# Side-chain changes in a minibinder against ribonuclease VapC

The target was ribonuclease VapC from Alphaproteobacteria.

Target sequence: MALIVDASVALVWFLPDEESPVADAVLRRLSGERAVVPDLFWHEMRNVLIAACRRQRISRAEVDQSMTRLTQLALDTVSVFDSSLILDLAERHRPTAYDAAYLALAIEAKLPLATLDKRPAEAAAREGVEELR

Starting binder sequence: QVHEGRGEERRRQNRLAVIDAVLLMKYYKHAKETGDARAAAVYRIQILEIAAANPDVGDTIRRLLAAAE

The predicted pose of the binder on its target:
Amino acid sequence: MALIVDASVALVWFLPDEESPVADAVLRRLSGERAVVPDLFWHEMRNVLIAACRRQRISRAEVDQSMTRLTQLALDTVSVFDSSLILDLAERHRPTAYDAAYLALAIEAKLPLATLDKRPAEAAAREGVEELR
Amino acid sequence: QVHEGRGEERRRQNRLAVIDAVLLMKYYKHAKETGDARAAAVYRIQILEIAAANPDVGDTIRRLLAAAE
């Protein structure tokens, strides 16, 4: 069993001022399921954690520890190279290219998408992609 | 505000405990699949130690372990 996890879900695990029962449920599913992420996920997580550090929400040591834990969760990183699908999805739903990459991956792999962001969730629903709630 | 800050840190520590337990459960399952009974026993003990050290999430961790067994 596998699911696609985006940065909006994963950031909740590491930020003390965030709460989401959905993100907690996704974390529990990882005890028996694999997480699949596109390459851009890692850039997004580094950016989110660094920004949180600059705003004094977490320390620099906590950024490093969070990235280590995230790496150890054995996320399957998959490259999304189908630019045609990504561009079609971006045009149809007007998400960012980043959001379209997650959606393209979900469609190609036939996997559910876990996201806390409204726009990707709405686009997933229109494409018939299962959303984890 | 100080009380809310401590609550936020406790919630963070609870999530980190669950993350660490989930990671060990993946190692536990792999050890079982490859027949490494000694490693599986060590991972199981480590998961239970995390559950005992983190009572707010201890029952959650024990339930996840039971499902992995």

All structures and binding outcomes here were predicted by computer, not measured.

## The first helix and the N-terminal loop

In step 1, the binder bearing R15Y was predicted to stick to the target far worse than the starting sequence. Arg15, on the binder's first helix, had hydrogen-bonded to the backbone of target Val12, Leu15 and Glu18. With tyrosine, no reliable binding arrangement emerged, plausibly because one hydroxyl could not replace arginine's several hydrogen-bond donors.

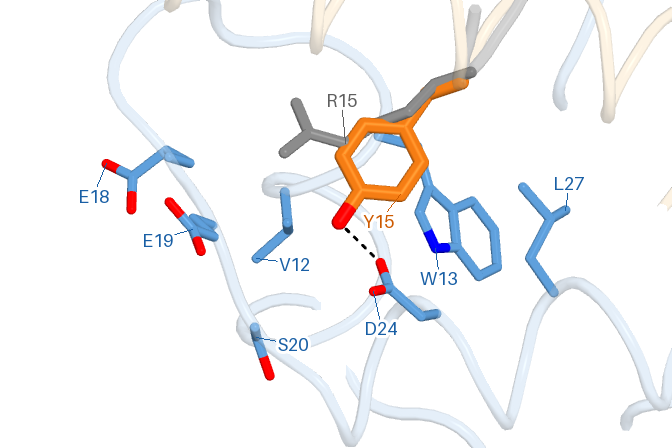
R15Y, with the old side chain in gray, the new in orange, and target residues including Val12, Trp13 and Glu18 in blue. Each close-up shows one of several predicted models, with close polar atoms joined by dashes; the description keeps to bonds found in a majority of the models.

According to the prediction, D20R made the binder much worse at holding the target in step 2. Binder Asp20 had formed a salt bridge with target Arg69. The variant could not be placed with confidence, probably because it lost that attraction and brought two positive charges together.

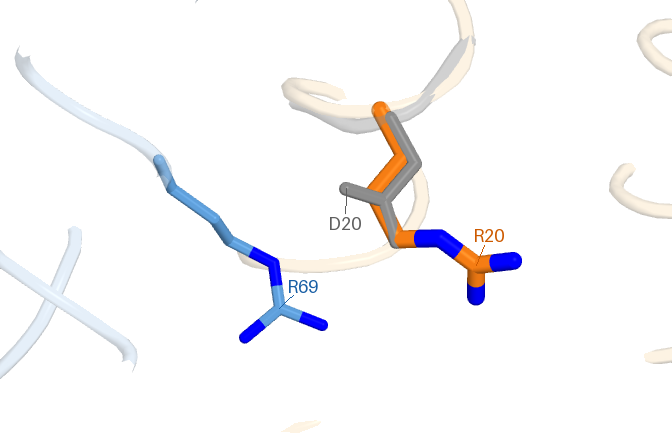
D20R laid onto the earlier pose, beside target Arg69.

In step 3, the binder bearing E4R outperformed the starting sequence in the prediction and became the parent sequence for subsequent changes. Glu4, in the binder's N-terminal loop, had made no lasting contact. Arginine lay against target Pro16, hydrogen-bonded to the Arg57 backbone and paired with Glu62, suggesting that positive charge suited this patch. Binder Val2 also gained contacts with target Ile58 and Ser59, and binder Glu9 no longer sat near the like-charged Glu62.

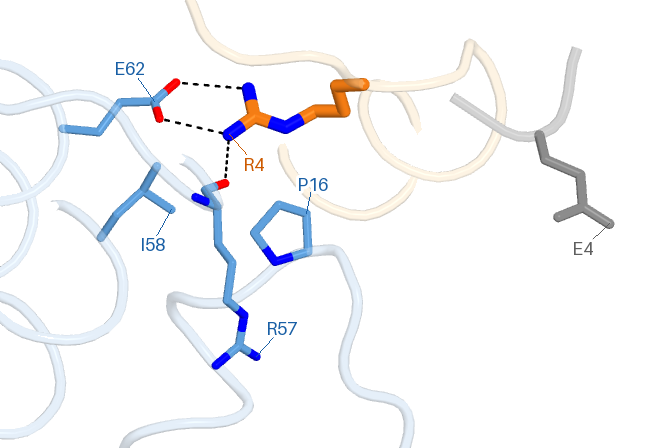
E4R with target Pro16, Arg57 and Glu62, the old binder laid onto the new pose.

In step 4, R11P yielded a binder expected to grip far less firmly than the parent sequence. Binder Arg11 had formed a salt bridge with target Glu19 and a hydrogen bond to the Pro16 backbone. Proline kept neither and, lacking a backbone amide hydrogen, may also have disturbed the first helix.

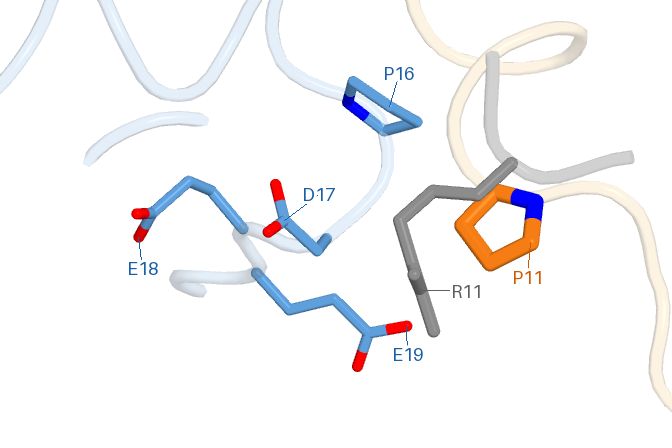
R11P beside target Pro16 through Glu19.

The binder bearing R12Q, in step 5, was predicted to stick about as well as the parent sequence, which was retained. Binder Arg12's salt bridge with target Glu62 gave way to a hydrogen bond, and glutamine also touched target Pro16. A neutral side chain apparently sufficed.

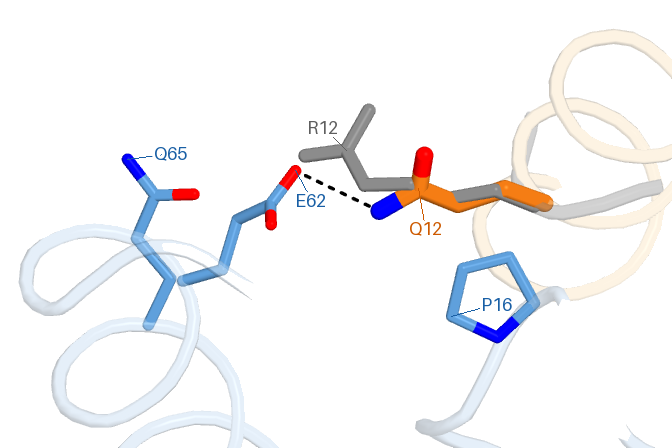
R12Q with target Pro16, Glu62 and Gln65.

## The nonpolar faces of the first and third helices

In step 6, L64S made the modelled binder much worse at holding the target. Leu64, on the binder's third helix, had rested against target Arg28, whereas serine only grazed target Ser31. It was probably too short to reach the nonpolar stem of that arginine.

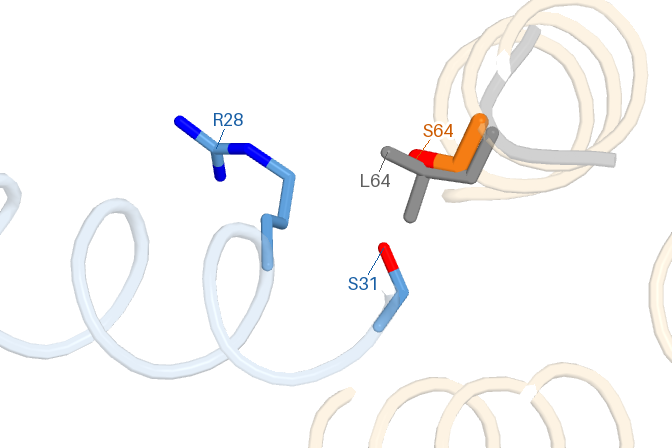
L64S with target Arg28 and Ser31.

The binder bearing I19H, in step 7, fell far below the parent sequence in predicted binding. Binder Ile19 had nestled among target Phe14, Leu27 and Arg69. Histidine gave no dependable complex, suggesting that a flat, polar ring fitted this largely hydrophobic site poorly.

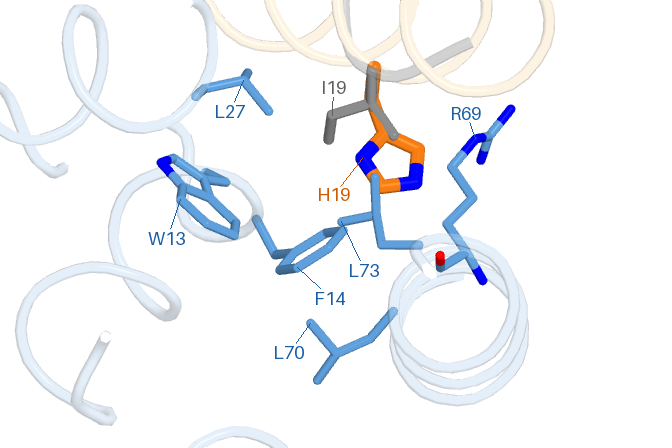
I19H laid onto the earlier pose, among target Trp13, Phe14, Leu27 and Arg69.

In step 8, V22Y yielded a much weaker computed grip than that of the parent sequence. Binder Val22 had touched target Leu30 and Ser31. Tyrosine kept both, reached Leu73 and hydrogen-bonded to the Leu30 backbone. However, binder Lys26 lost its own bond to that backbone, and binder Leu64 left target Arg28. The bulky ring may have displaced the surrounding interface.

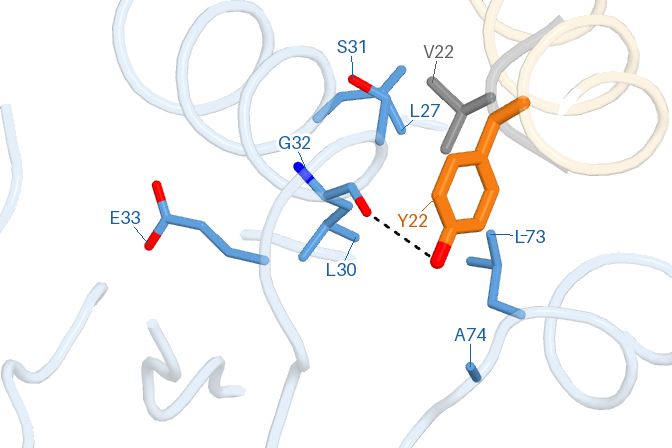
V22Y with target Leu30, Ser31 and Leu73.

The binder bearing L23I, in step 9, was predicted to stick far better than the parent sequence and replaced it. Binder Leu23 had contacted target Gln72 and Leu73, and isoleucine added Arg69. Binder Val22 now reached target Leu73 too, and binder Leu64 met target Ser31. Since leucine and isoleucine are isomers, the gain probably came from shape, with branching nearer the backbone allowing a closer fit.

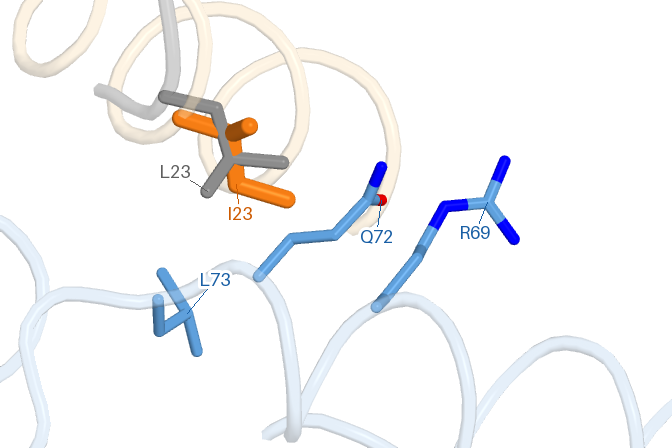
L23I with target Arg69, Gln72 and Leu73.

According to the prediction, L64V left the binder far worse at holding the target in step 10. Binder Leu64 had spanned target Arg28 and Ser31, but valine merely brushed Ser31, and a new contact there from binder Met25 did not compensate. Taken with the serine result, this suggested that position 64 needed reach, not simply hydrophobicity.

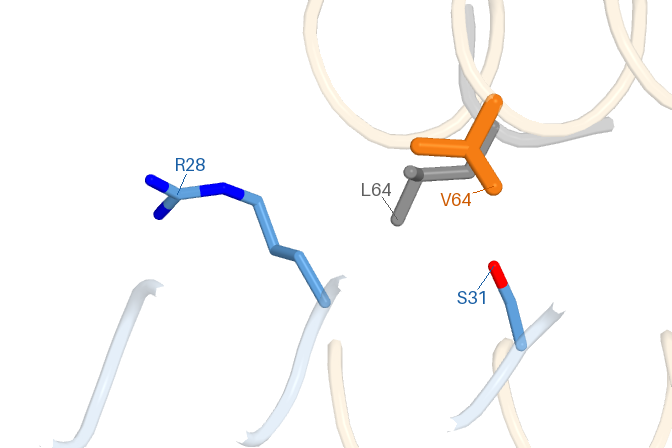
L64V with target Arg28 and Ser31.

## Charged positions and their neighbours along the first helix

In step 11, the binder bearing D20Y greatly underperformed the parent sequence in the prediction. Tyrosine could not supply binder Asp20's salt bridge to target Arg69, and the variant's placement was uncertain. Both a neutral and a positive replacement had now been costly, pointing to a need for the negative charge.

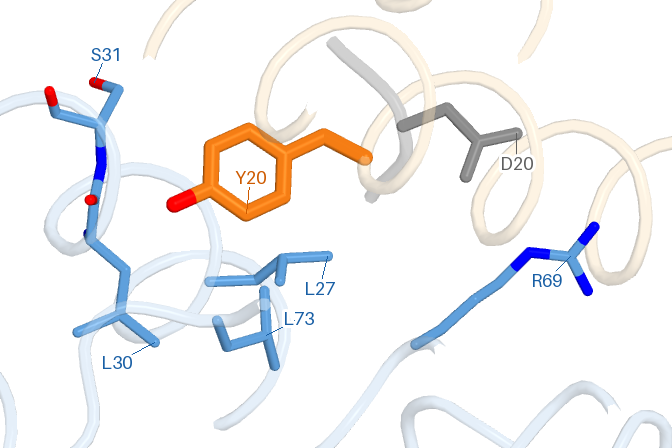
D20Y with target Leu27, Leu30, Arg69 and Leu73.

In step 12, R15L yielded a binder expected to grip far less firmly than the parent sequence. Binder Arg15 had combined its backbone hydrogen bonds with a salt bridge to target Asp24. Leucine only skimmed target Val12, Trp13 and Asp24. As with tyrosine, loss of the guanidinium group was the likely cause.

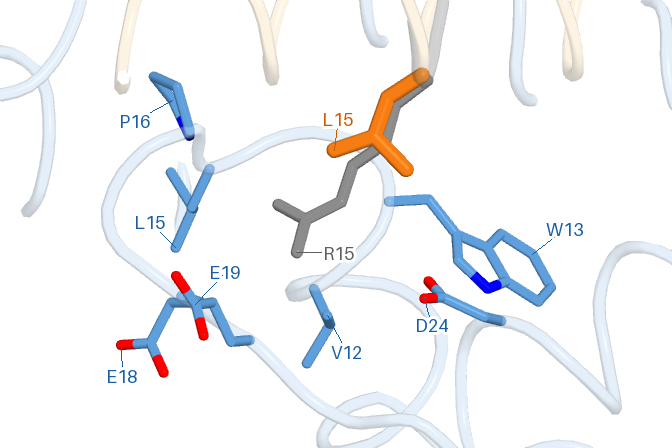
R15L with target Val12, Trp13, Glu18 and Asp24.

The binder bearing R12Y, in step 13, was computed to stick about as well as the parent sequence, and the change was not kept. Tyrosine gave up binder Arg12's salt bridge but lay against target Phe14, Pro16 and Glu62. Broader packing may have offset the lost charge.

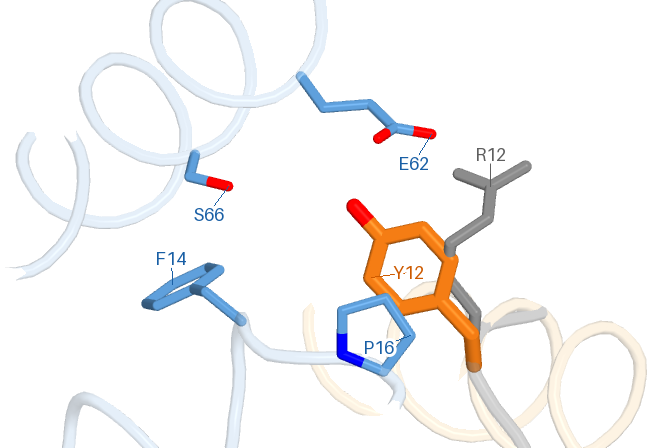
R12Y with target Phe14, Pro16 and Glu62.

In step 14, I23H made the modelled binder worse at holding the target. Binder Ile23 had touched target Arg69, Gln72 and Leu73, while histidine retained only Gln72. A new hydrogen bond to that residue's backbone apparently did not repay the lost packing.

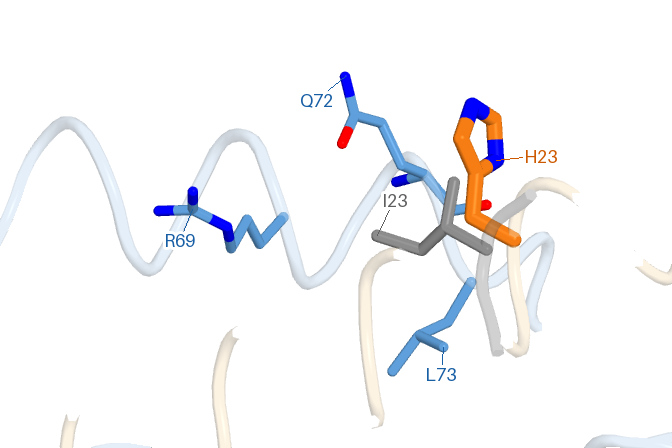
I23H with target Arg69, Gln72 and Leu73.

The binder bearing R11Y, in step 15, underperformed the parent sequence in predicted binding. Binder Arg11's bonds to target Pro16 and Glu19 dwindled to a glancing contact with Glu19. Because helices accommodate tyrosine far better than proline, this suggested that arginine's own interactions mattered.

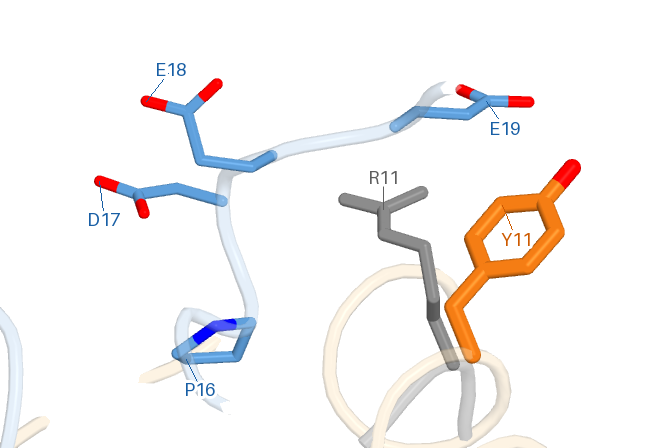
R11Y beside target Pro16 through Glu19.

In step 16, E8I yielded a predicted grip about as firm as that of the parent sequence, which stayed in place. Binder Glu8 had touched target Pro16 and the like-charged Asp17, and isoleucine kept only Pro16. Relief from repulsion may have balanced the lost contact.

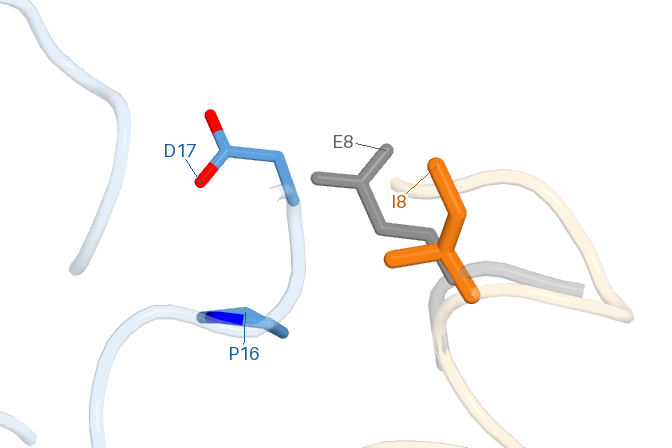
E8I with target Pro16 and Asp17.

The binder bearing V18W, in step 17, was predicted to stick far worse than the parent sequence. Binder Val18 had rested on target Leu27. Tryptophan added a hydrogen bond to that residue's backbone and reached target Arg28, but binder Leu64 lost Arg28. Binder Arg4 lost its backbone bond to target Arg57, and binder Arg15 exchanged one to target Glu18 for one to Trp13. The large ring probably shifted the binder.

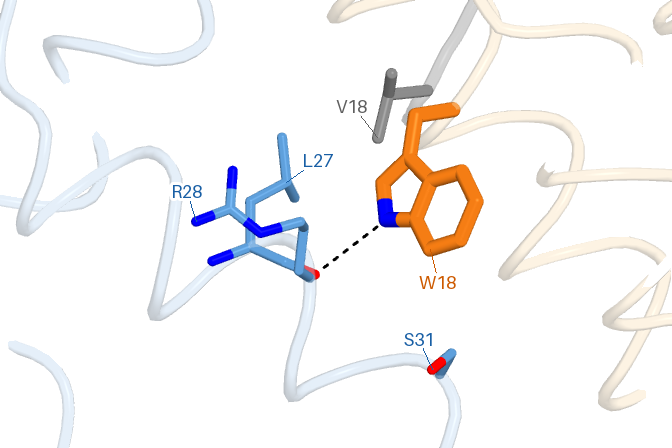
V18W with target Leu27, Arg28 and Ser31.

According to the prediction, Y27K made the binder no better or worse at holding the target in step 18, and it was not carried forward. Binder Tyr27 had scarcely reached target Gln72 and lysine made no persistent contact, so there was apparently little to lose.

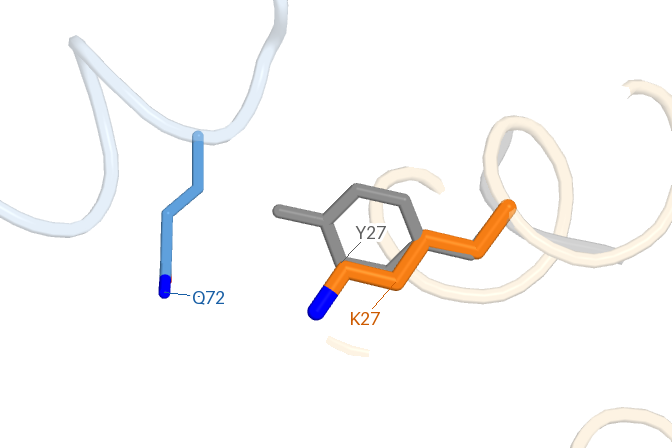
Y27K near target Gln72.

## The interface as a whole

The best design carried E4R+L23I and was predicted to bind far better than the starting sequence, with a confidently modelled interface.

Final binder sequence: QVHRGRGEERRRQNRLAVIDAVILMKYYKHAKETGDARAAAVYRIQILEIAAANPDVGDTIRRLLAAAE

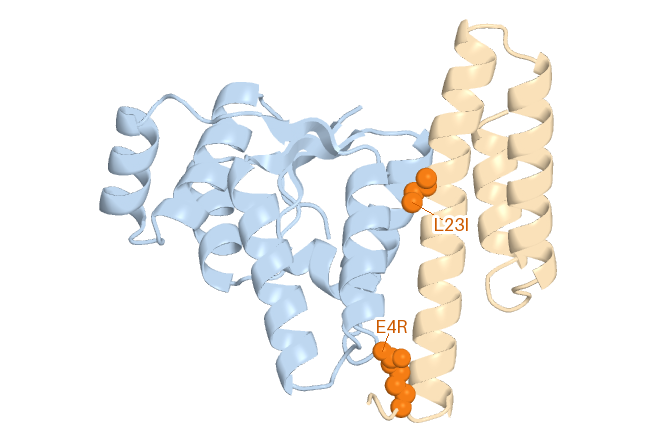
The final complex, with the target in pale blue, the binder in pale orange and the E4R+L23I side chains as orange spheres.

The predictions favored a binder that matched the target's charges: Arg4 against target Glu62, Arg11 against Glu19, Arg15 against Asp24, and Asp20 against Arg69. Each of these arginines also hydrogen-bonded to the target's backbone. Binder positions 8, 12 and 27 tolerated the replacements tried.

For packing, they favored aliphatic side chains of well-matched size on the binder: compact valines at 18 and 22, isoleucines at 19 and 23, and a leucine at 64 long enough to reach target Arg28. They disfavored removing Arg11, Arg15 or Asp20, placing large aromatic rings at 18 or 22, putting histidine at 19 or 23, and shortening Leu64.